# Nanobody variants against a thioesterase-like protein

The target is a fluoroacetyl-CoA-specific thioesterase-like domain-containing protein from Enterococcaceae.

Target sequence: MEEFLKEFVVGSKDTAEEIGSGDLAVLATPVMIAMVENTAKEYLHKELALEETSVGTIINAKHLRPSKVGAKIIVKVKVDSQEKTKINFSFEAFDDEQLVATGTHQRAVILTDVFLDKLANPK

Starting nanobody, numbered sequentially: QWQLVESGGGLVQAGGSLRLSCTASGFTVSRVRMGWYRQTAGNEREWVAFITRFDNIGYADSVKGRFTISRDNAKNTVYLQMNSLKPEDTAVYYCAAAGRRRPTDSWGQGTPVTVSS

In silico complex, binder last:
Amino acid sequence: MEEFLKEFVVGSKDTAEEIGSGDLAVLATPVMIAMVENTAKEYLHKELALEETSVGTIINAKHLRPSKVGAKIIVKVKVDSQEKTKINFSFEAFDDEQLVATGTHQRAVILTDVFLDKLANPK
Amino acid sequence: QWQLVESGGGLVQAGGSLRLSCTASGFTVSRVRMGWYRQTAGNEREWVAFITRFDNIGYADSVKGRFTISRDNAKNTVYLQMNSLKPEDTAVYYCAAAGRRRPTDSWGQGTPVTVSS
């Protein structure tokens, strides 16, 4: 399976203190998860038809080590399987070549207009 | 090279059914967006249906509920099941394949369908 990498820099607004998920000025776990989702989303964007987008459905994450403001985070995603519209990823995140997060992520590939129409007109 | 061969067209009475086939060579149908289009004399080709590599399916409003697109990966073939056919469905039907986020890149030669009153 092909791997896809994306780089992020931890900003002062990305900390647990700023987000409200914790008390310390370190990379917030929800922000690390957003980096993972963004990386997987951008991988899929290259494969999608014009009518398609993806939405996250499952995330399982272990946030193993803290990262400081200014740290360069490299997120690596790999496609483990595809089950029709569902794509299953594994991921790793690195800070200065040290593993700081790992887990799995599932996205669903959907038709954008159909999804938005159903959202606006629930039954 | 990418090649597409349509088959299954013919003459059918209104209300009848036909199943069109599109067999591909040079690529795998499950890895690209596949579509059906149709064209009447003197008009532009009209989109009918698509199936994406992620199994998302769309239909033109004029055929919803009557036509079904499907894919058989073992045979490298895409189908268009056409039910409740109307004279307005009379056209040459084309199979098409496109790369990701691109307009249609390859076409078949077409298979004629005539629906009589």
């Amino acid at each position: 399976m092909e791997e896809f990498l994306k780089e992020f820099v931890v900003g002062s607004k990305d900390t647990a203190e700023e987000i409200g998920s914790g008390d310390l000025a370190v990379l917030a776990t929800p922000v690390m998860i957003a980096m993972v989702e963004n990386t997987a989303k951008e991988y899929l964007h290259k494969e999608l038809a014009l009518e398609e987008t993806s939405v996250g459905t499952i995330i399982n994450a272990k946030h193993l080590r803290p990262s400081k403001v200014g740290a360069k985070i490299i997120v690596k995603v790999k496609v483990d399987s595809q089950e029709k519209t569902k794509i299953n990823f594994s991921f790793e995140a690195f800070d200065d070549e040290q593993l700081v997060a790992t887990g799995t992520h599932q996205r669903a590939v959907i038709l954008t207009d159909v999804f938005l129409d159903k959202l606006a007109n629930p039954k | 090279q990418w090649q597409l061969v349509e088959s299954g067209g013919g003459l059918v009475q209104a209300g009848g059914s036909l199943r069109l086939s599109c067999t591909a060579s040079g690529f795998t149908v499950s890895r690209v967006r596949m579509g059906w289009y149709r064209q009447t004399a003197g008009n532009e080709r009209e989109w009918v249906a698509f199936i994406t590599r992620f199994d998302n399916i769309g239909y033109a409003d004029s055929v919803k509920g009557r036509f079904t697109i499907s894919r058989d990966n073992a045979k490298n073939t895409v189908y268009l099941q056409m039910n409740s056919l109307k004279p307005e469905d009379t056209a040459v039907y084309y199979c098409a394949a496109a790369g990701r986020r691109r307009p249609t890149d390859s076409w078949g030669q077409g298979t004629p369908v005539t629906v009589s009153s």

Every structure and every effect on binding described here comes from computation rather than experiment.

## Step 1

What happens when the nanobody receives Phe50Asp in CDR2 and Arg100Lys in CDR3?

Predicted affinity decreases sharply, and the variant cannot be placed reliably on the target. In the parent sequence, Phe50 rests against target Glu51 and Leu111, while Arg100 engages target Lys46 and Glu47. Aspartate may be repelled by Glu51, but neither mutation is isolated here.

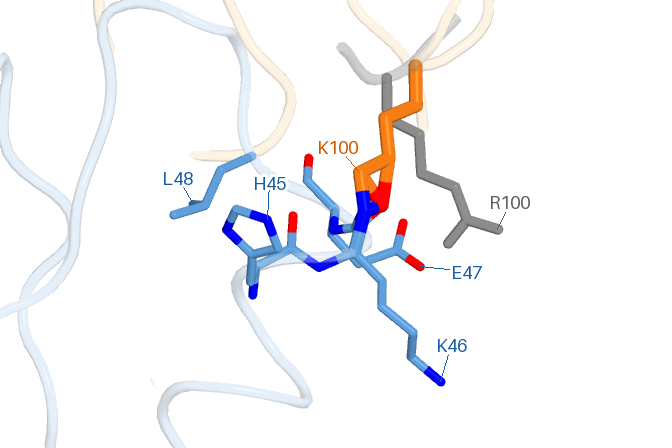
Arg100Lys, with the old side chain gray, the new one orange, and target His45, Lys46, Glu47 and Leu48 blue. These views use one predicted model apiece and draw its polar contacts as dashes; only those that persist from model to model count as bonds in the text.

## Step 2

How does Gly58Arg in CDR2 fare?

It is predicted to be tolerated, with no clear gain, and is not kept. Glycine makes no lasting contact, whereas arginine forms a salt bridge with target Asp113. That attraction may only just repay the cost of ordering a long side chain.

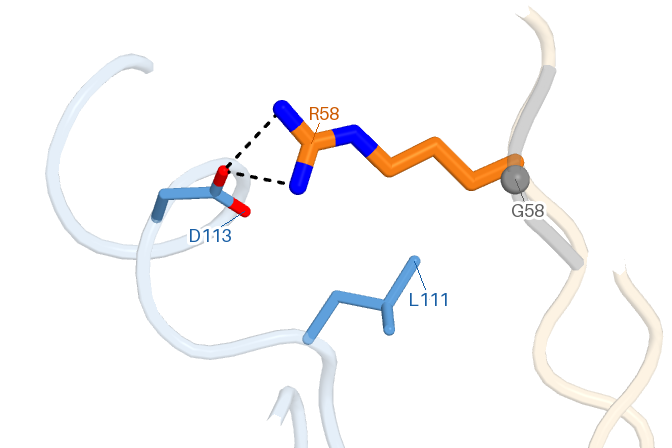
Gly58Arg with target Leu111 and Asp113.

## Step 3

What follows from combining Arg53Lys and Ile57Thr in CDR2?

The variant is predicted to bind more weakly and is dropped. Lysine preserves the salt bridge to target Glu47 and the backbone hydrogen bond to target Gln82, and threonine, like isoleucine, only grazes target Leu111. Binder Arg100 loses its packing against Glu47, but the contacts otherwise explain little.

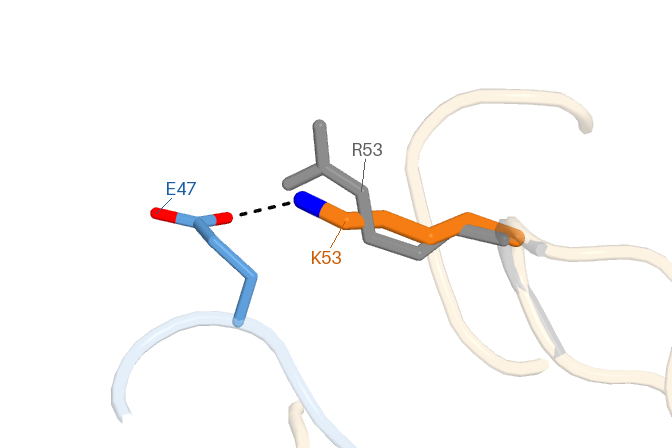
Arg53Lys with target Glu47.

## Step 4

What does Arg100Gly, which removes a CDR3 side chain, do?

Predicted affinity increases, and this variant becomes the parent sequence. Arginine lies against target Lys46 and Glu47, hydrogen bonding to the former's backbone and pairing with the latter's charge. Glycine merely brushes that stretch, while binder Arg33 gains packing against target Ala49. Less bulk or a freer backbone may let the loop settle better.

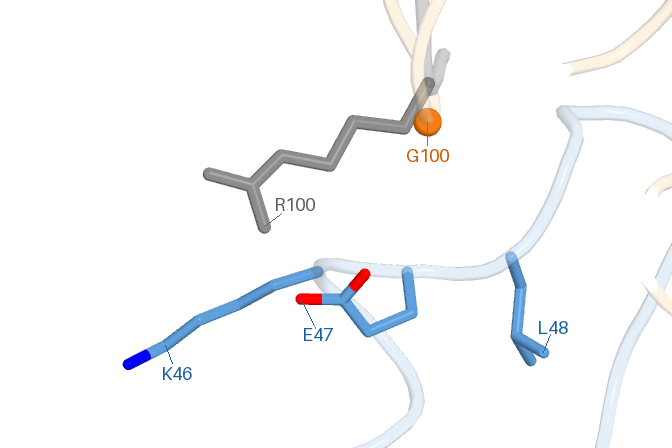
Arg100Gly with target Lys46, Glu47 and Leu48.

## Step 5

How do Thr52Gln and Phe54Tyr in CDR2 affect binding?

By the model, the variant is far less likely to bind, and it is discarded. No dependable bound arrangement emerges. In the parent sequence, Thr52 hydrogen bonds to target Glu52, and Phe54 nestles among target Glu47, Leu48, Gln82, Ile87 and Val109. Either larger replacement could crowd this region.

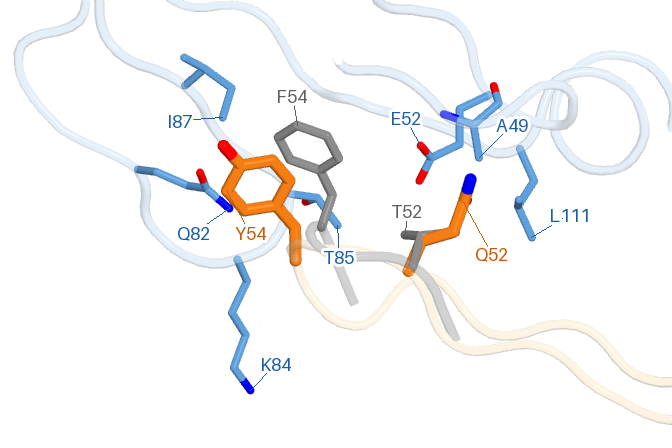
Thr52Gln and Phe54Tyr laid onto the parent's pose, with target residues including Glu52, Gln82 and Ile87.

## Step 6

What if the CDR2 mutations are Phe50Arg and Phe54Asn?

The pair is predicted to be severely damaging and is left behind. The model finds no convincing complex. Polar groups replace the rings that cover target Leu111, Leu48, Ile87 and Val109, so lost hydrophobic burial is a plausible cause, though each mutation's share is unknown.

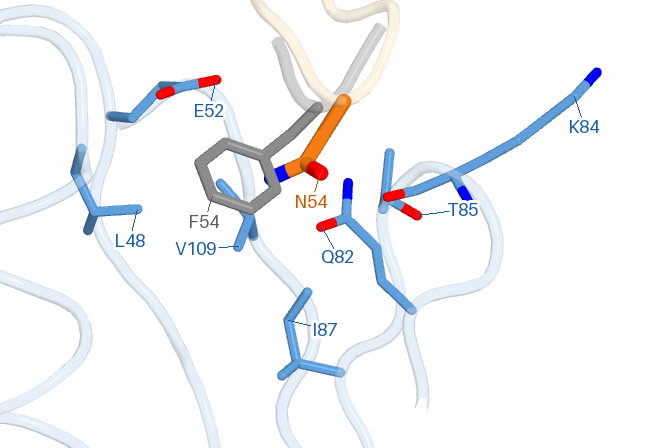
Phe54Asn laid onto the parent's pose, with target residues including Leu48, Ile87 and Val109.

## Step 7

What is the effect of Arg33Tyr in CDR1?

Predicted affinity is essentially unchanged, so the parent sequence stays. Arginine presses against target Ala49 and forms a salt bridge with target Glu51, whereas tyrosine only skims both. The salt bridge therefore appears dispensable.

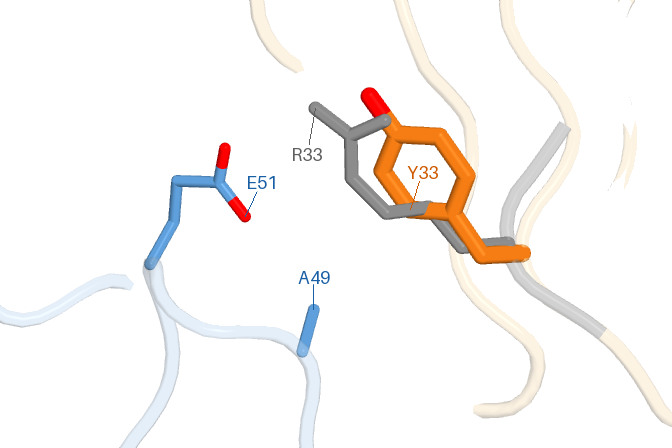
Arg33Tyr with target Ala49 and Glu51.

## Step 8

How does the design respond to Thr104Pro in CDR3?

It is about as likely to bind as before, by the model, and the mutation is not adopted. Neither residue makes steady contact with the target. Binder Arg101 picks up packing against target Ala49, suggesting a small adjustment of the loop.

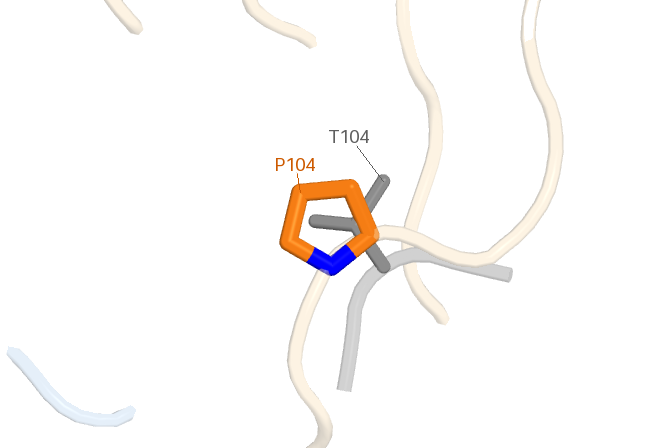
Thr104Pro, with no target residue near enough to draw.

## Step 9

What comes of Asn56Leu in CDR2?

The variant is predicted to bind more tightly and becomes the parent sequence. Asparagine hydrogen bonds to target Glu52 and the Val109 backbone, and touches Ile110 and Leu111. Leucine gives up those bonds but packs against all of these residues and target Thr85.

Binder Arg101 also gains hydrogen bonds to target His45 and the backbones of Leu50 and Glu52, while binder Phe54 loses contact with target Glu47. The benefit could come from broader nonpolar packing, better anchoring of Arg101, or both.

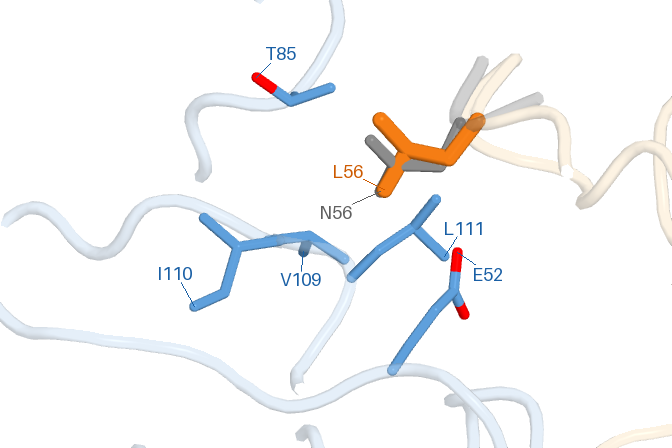
Asn56Leu with target Glu52, Thr85, Val109, Ile110 and Leu111.

## Step 10

What happens when Arg33Tyr and Thr104Pro now enter together?

The combination is predicted to be advantageous, and both mutations are carried forward. Tyr33 keeps arginine's packing against target Ala49 without its salt bridge. Pro104 stays off the target, but binder Pro103 now meets target Leu50, and binder Arg101 loses hydrogen bonds to the backbones of target Leu48 and Leu50.

Proline may shape the loop favorably. Each mutation was neutral alone before Leu56 arrived, so the gain could depend on their pairing or on that background.

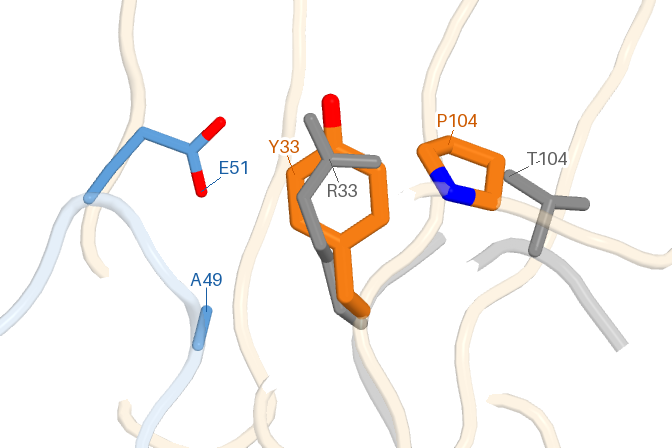
Arg33Tyr and Thr104Pro with target Ala49 and Glu51.

## Step 11

How does Thr52Leu in CDR2 compare with the parent sequence?

Predicted affinity decreases steeply, so threonine stays. Leucine still touches target Glu52 and reaches target Ala49, but the hydrogen bond to Glu52 disappears, as does binder Tyr33's contact with Ala49. The position seems to need a small, polar side chain.

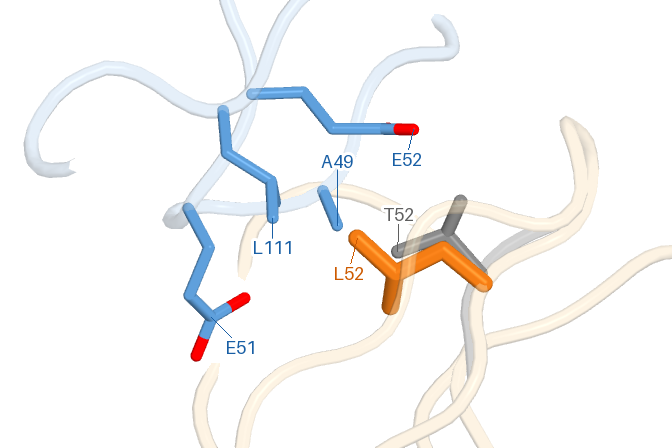
Thr52Leu with target Ala49, Glu51, Glu52 and Leu111.

## Step 12

What does the reversal Leu56Asn do in this background?

The variant is predicted to bind about equally well, and the parent sequence keeps leucine. Asparagine trades most of leucine's packing for hydrogen bonds to target Glu52 and the Val109 backbone, while binder Tyr33 slips off target Ala49. Leucine's earlier advantage apparently depends on the surrounding sequence.

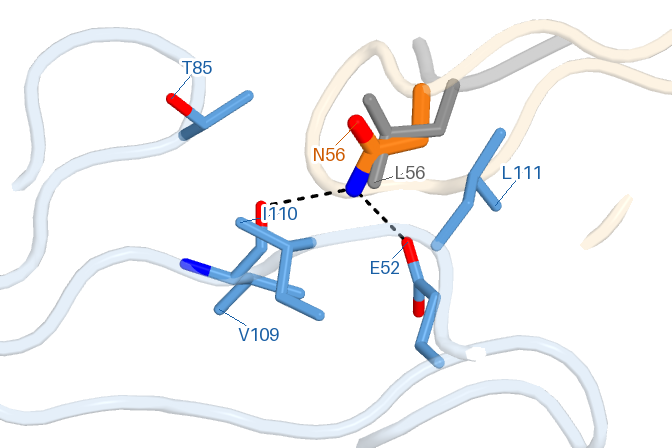
Leu56Asn with target Glu52, Thr85, Val109, Ile110 and Leu111.

## Step 13

What results from Gly100Ala with Arg101Pro in CDR3?

Binding is predicted to be much weaker, and neither is kept. Alanine loses glycine's faint contacts. Proline touches only target Ala49, giving up arginine's packing against target His45 and Leu50 and its hydrogen bonds to His45 and the Ala49 and Glu52 backbones. Losing that network probably matters, although both mutations also restrict the loop's backbone.

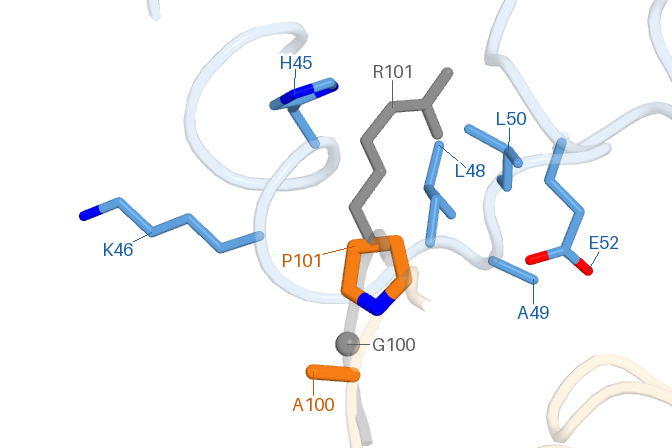
Gly100Ala and Arg101Pro with target residues including His45, Ala49, Leu50 and Glu52.

## Step 14

How does Tyr33His in CDR1 turn out?

It is predicted to be highly damaging, so tyrosine remains. Histidine retains packing against target Ala49, adds target Leu48, and hydrogen bonds to the backbones of target Glu47 and Ala49. Binder Arg101 also gains contact with Leu48. These added contacts do not explain the loss.

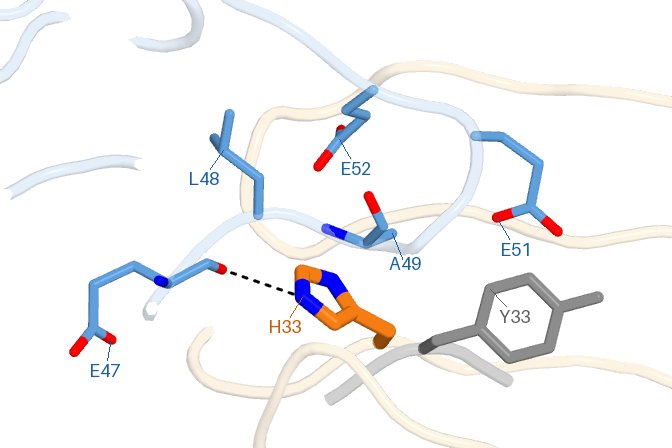
Tyr33His with target Glu47, Leu48, Ala49, Glu51 and Glu52.

## Step 15

What do Phe54Tyr in CDR2 and Arg101Tyr in CDR3 do together?

The model makes binding far less likely, and the parent sequence stands. Tyr54 keeps most of phenylalanine's packing and hydrogen bonds to target Glu47, which loses its salt bridge with binder Arg53. Tyr101 lies against target His45, Leu48, Ala49 and Leu50, but exchanges arginine's hydrogen bonds for backbone pairing with Leu48. Either disturbance could be responsible.

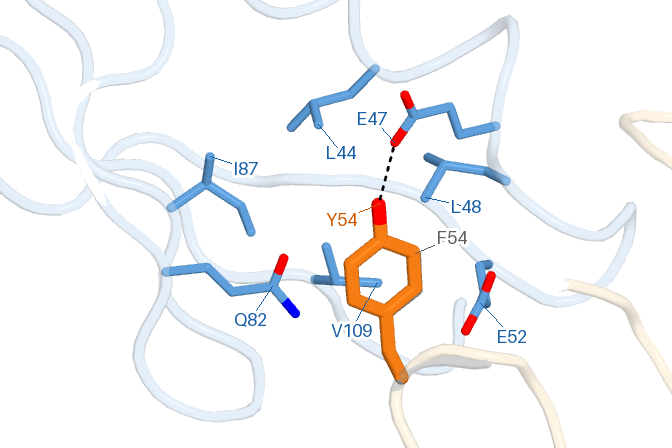
Phe54Tyr with target residues including Glu47, Leu48, Gln82, Ile87 and Val109.

## Step 16

What is the consequence of Ile57Pro in CDR2?

A large decrease in predicted affinity follows, and isoleucine is retained. Both residues only brush target Leu111, so direct contacts offer no explanation. Proline lacks a backbone amide hydrogen and limits rotation, which may distort CDR2.

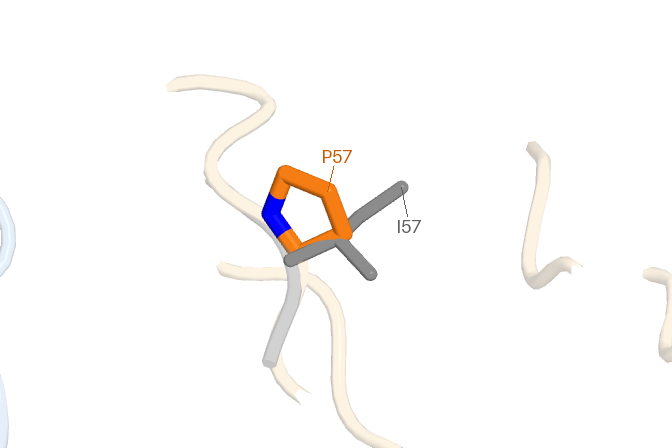
Ile57Pro, with no target residue near enough to draw.

## Step 17

How does Arg53Lys fare on its own?

It is predicted to be tolerated, with little change, and arginine stays. Lysine maintains the salt bridge with target Glu47 and also packs against it. This points toward Ile57Thr as the liability in step 3, although the background differs.

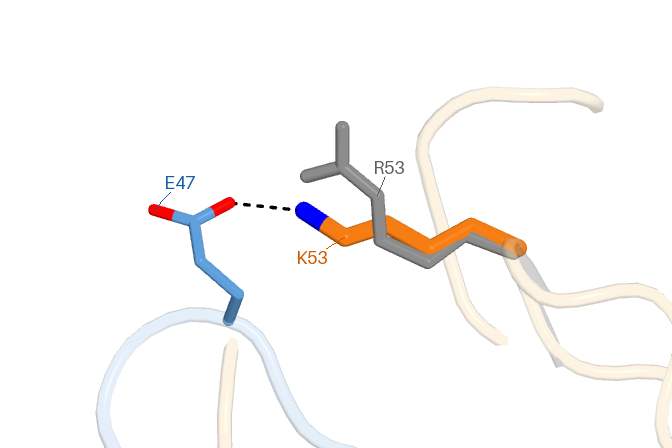
Arg53Lys with target Glu47.

## The best design

The step 10 variant ranks highest. It carries Arg33Tyr, Asn56Leu, Arg100Gly and Thr104Pro, has a confidently modelled interface, and is predicted to bind much more tightly than the start.

Final sequence: QWQLVESGGGLVQAGGSLRLSCTASGFTVSRVYMGWYRQTAGNEREWVAFITRFDLIGYADSVKGRFTISRDNAKNTVYLQMNSLKPEDTAVYYCAAAGGRRPPDSWGQGTPVTVSS

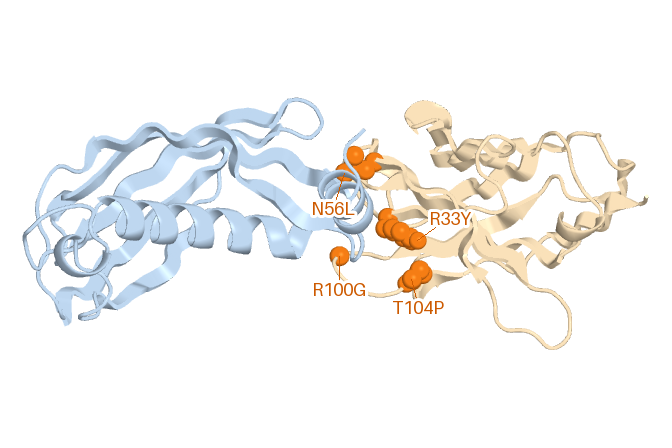
The whole complex, with the target pale blue, the binder pale orange, and side chains that differ from the start as orange spheres.

## What this target wants

In the binder's CDR2, the predictions favor phenylalanines at 50 and 54 against target Leu111 and the Leu48, Ile87 and Val109 patch, a small hydrogen-bonding threonine at 52 facing target Glu52, and a positive charge at 53 beside target Glu47. Leucine or asparagine can serve at 56.

In CDR3, they favor glycine at 100, Arg101 bonded to target His45 and nearby backbone, and Pro103 against target Leu50, with Pro104 accompanying Tyr33 in CDR1. The evidence for binder positions 50, 54 and 101 comes only from paired mutations.

The predictions disfavor leucine at 52, proline at 57, histidine at 33, and combinations that replace either phenylalanine or Arg101. Extra salt bridges and hydrogen bonds do not by themselves raise predicted affinity.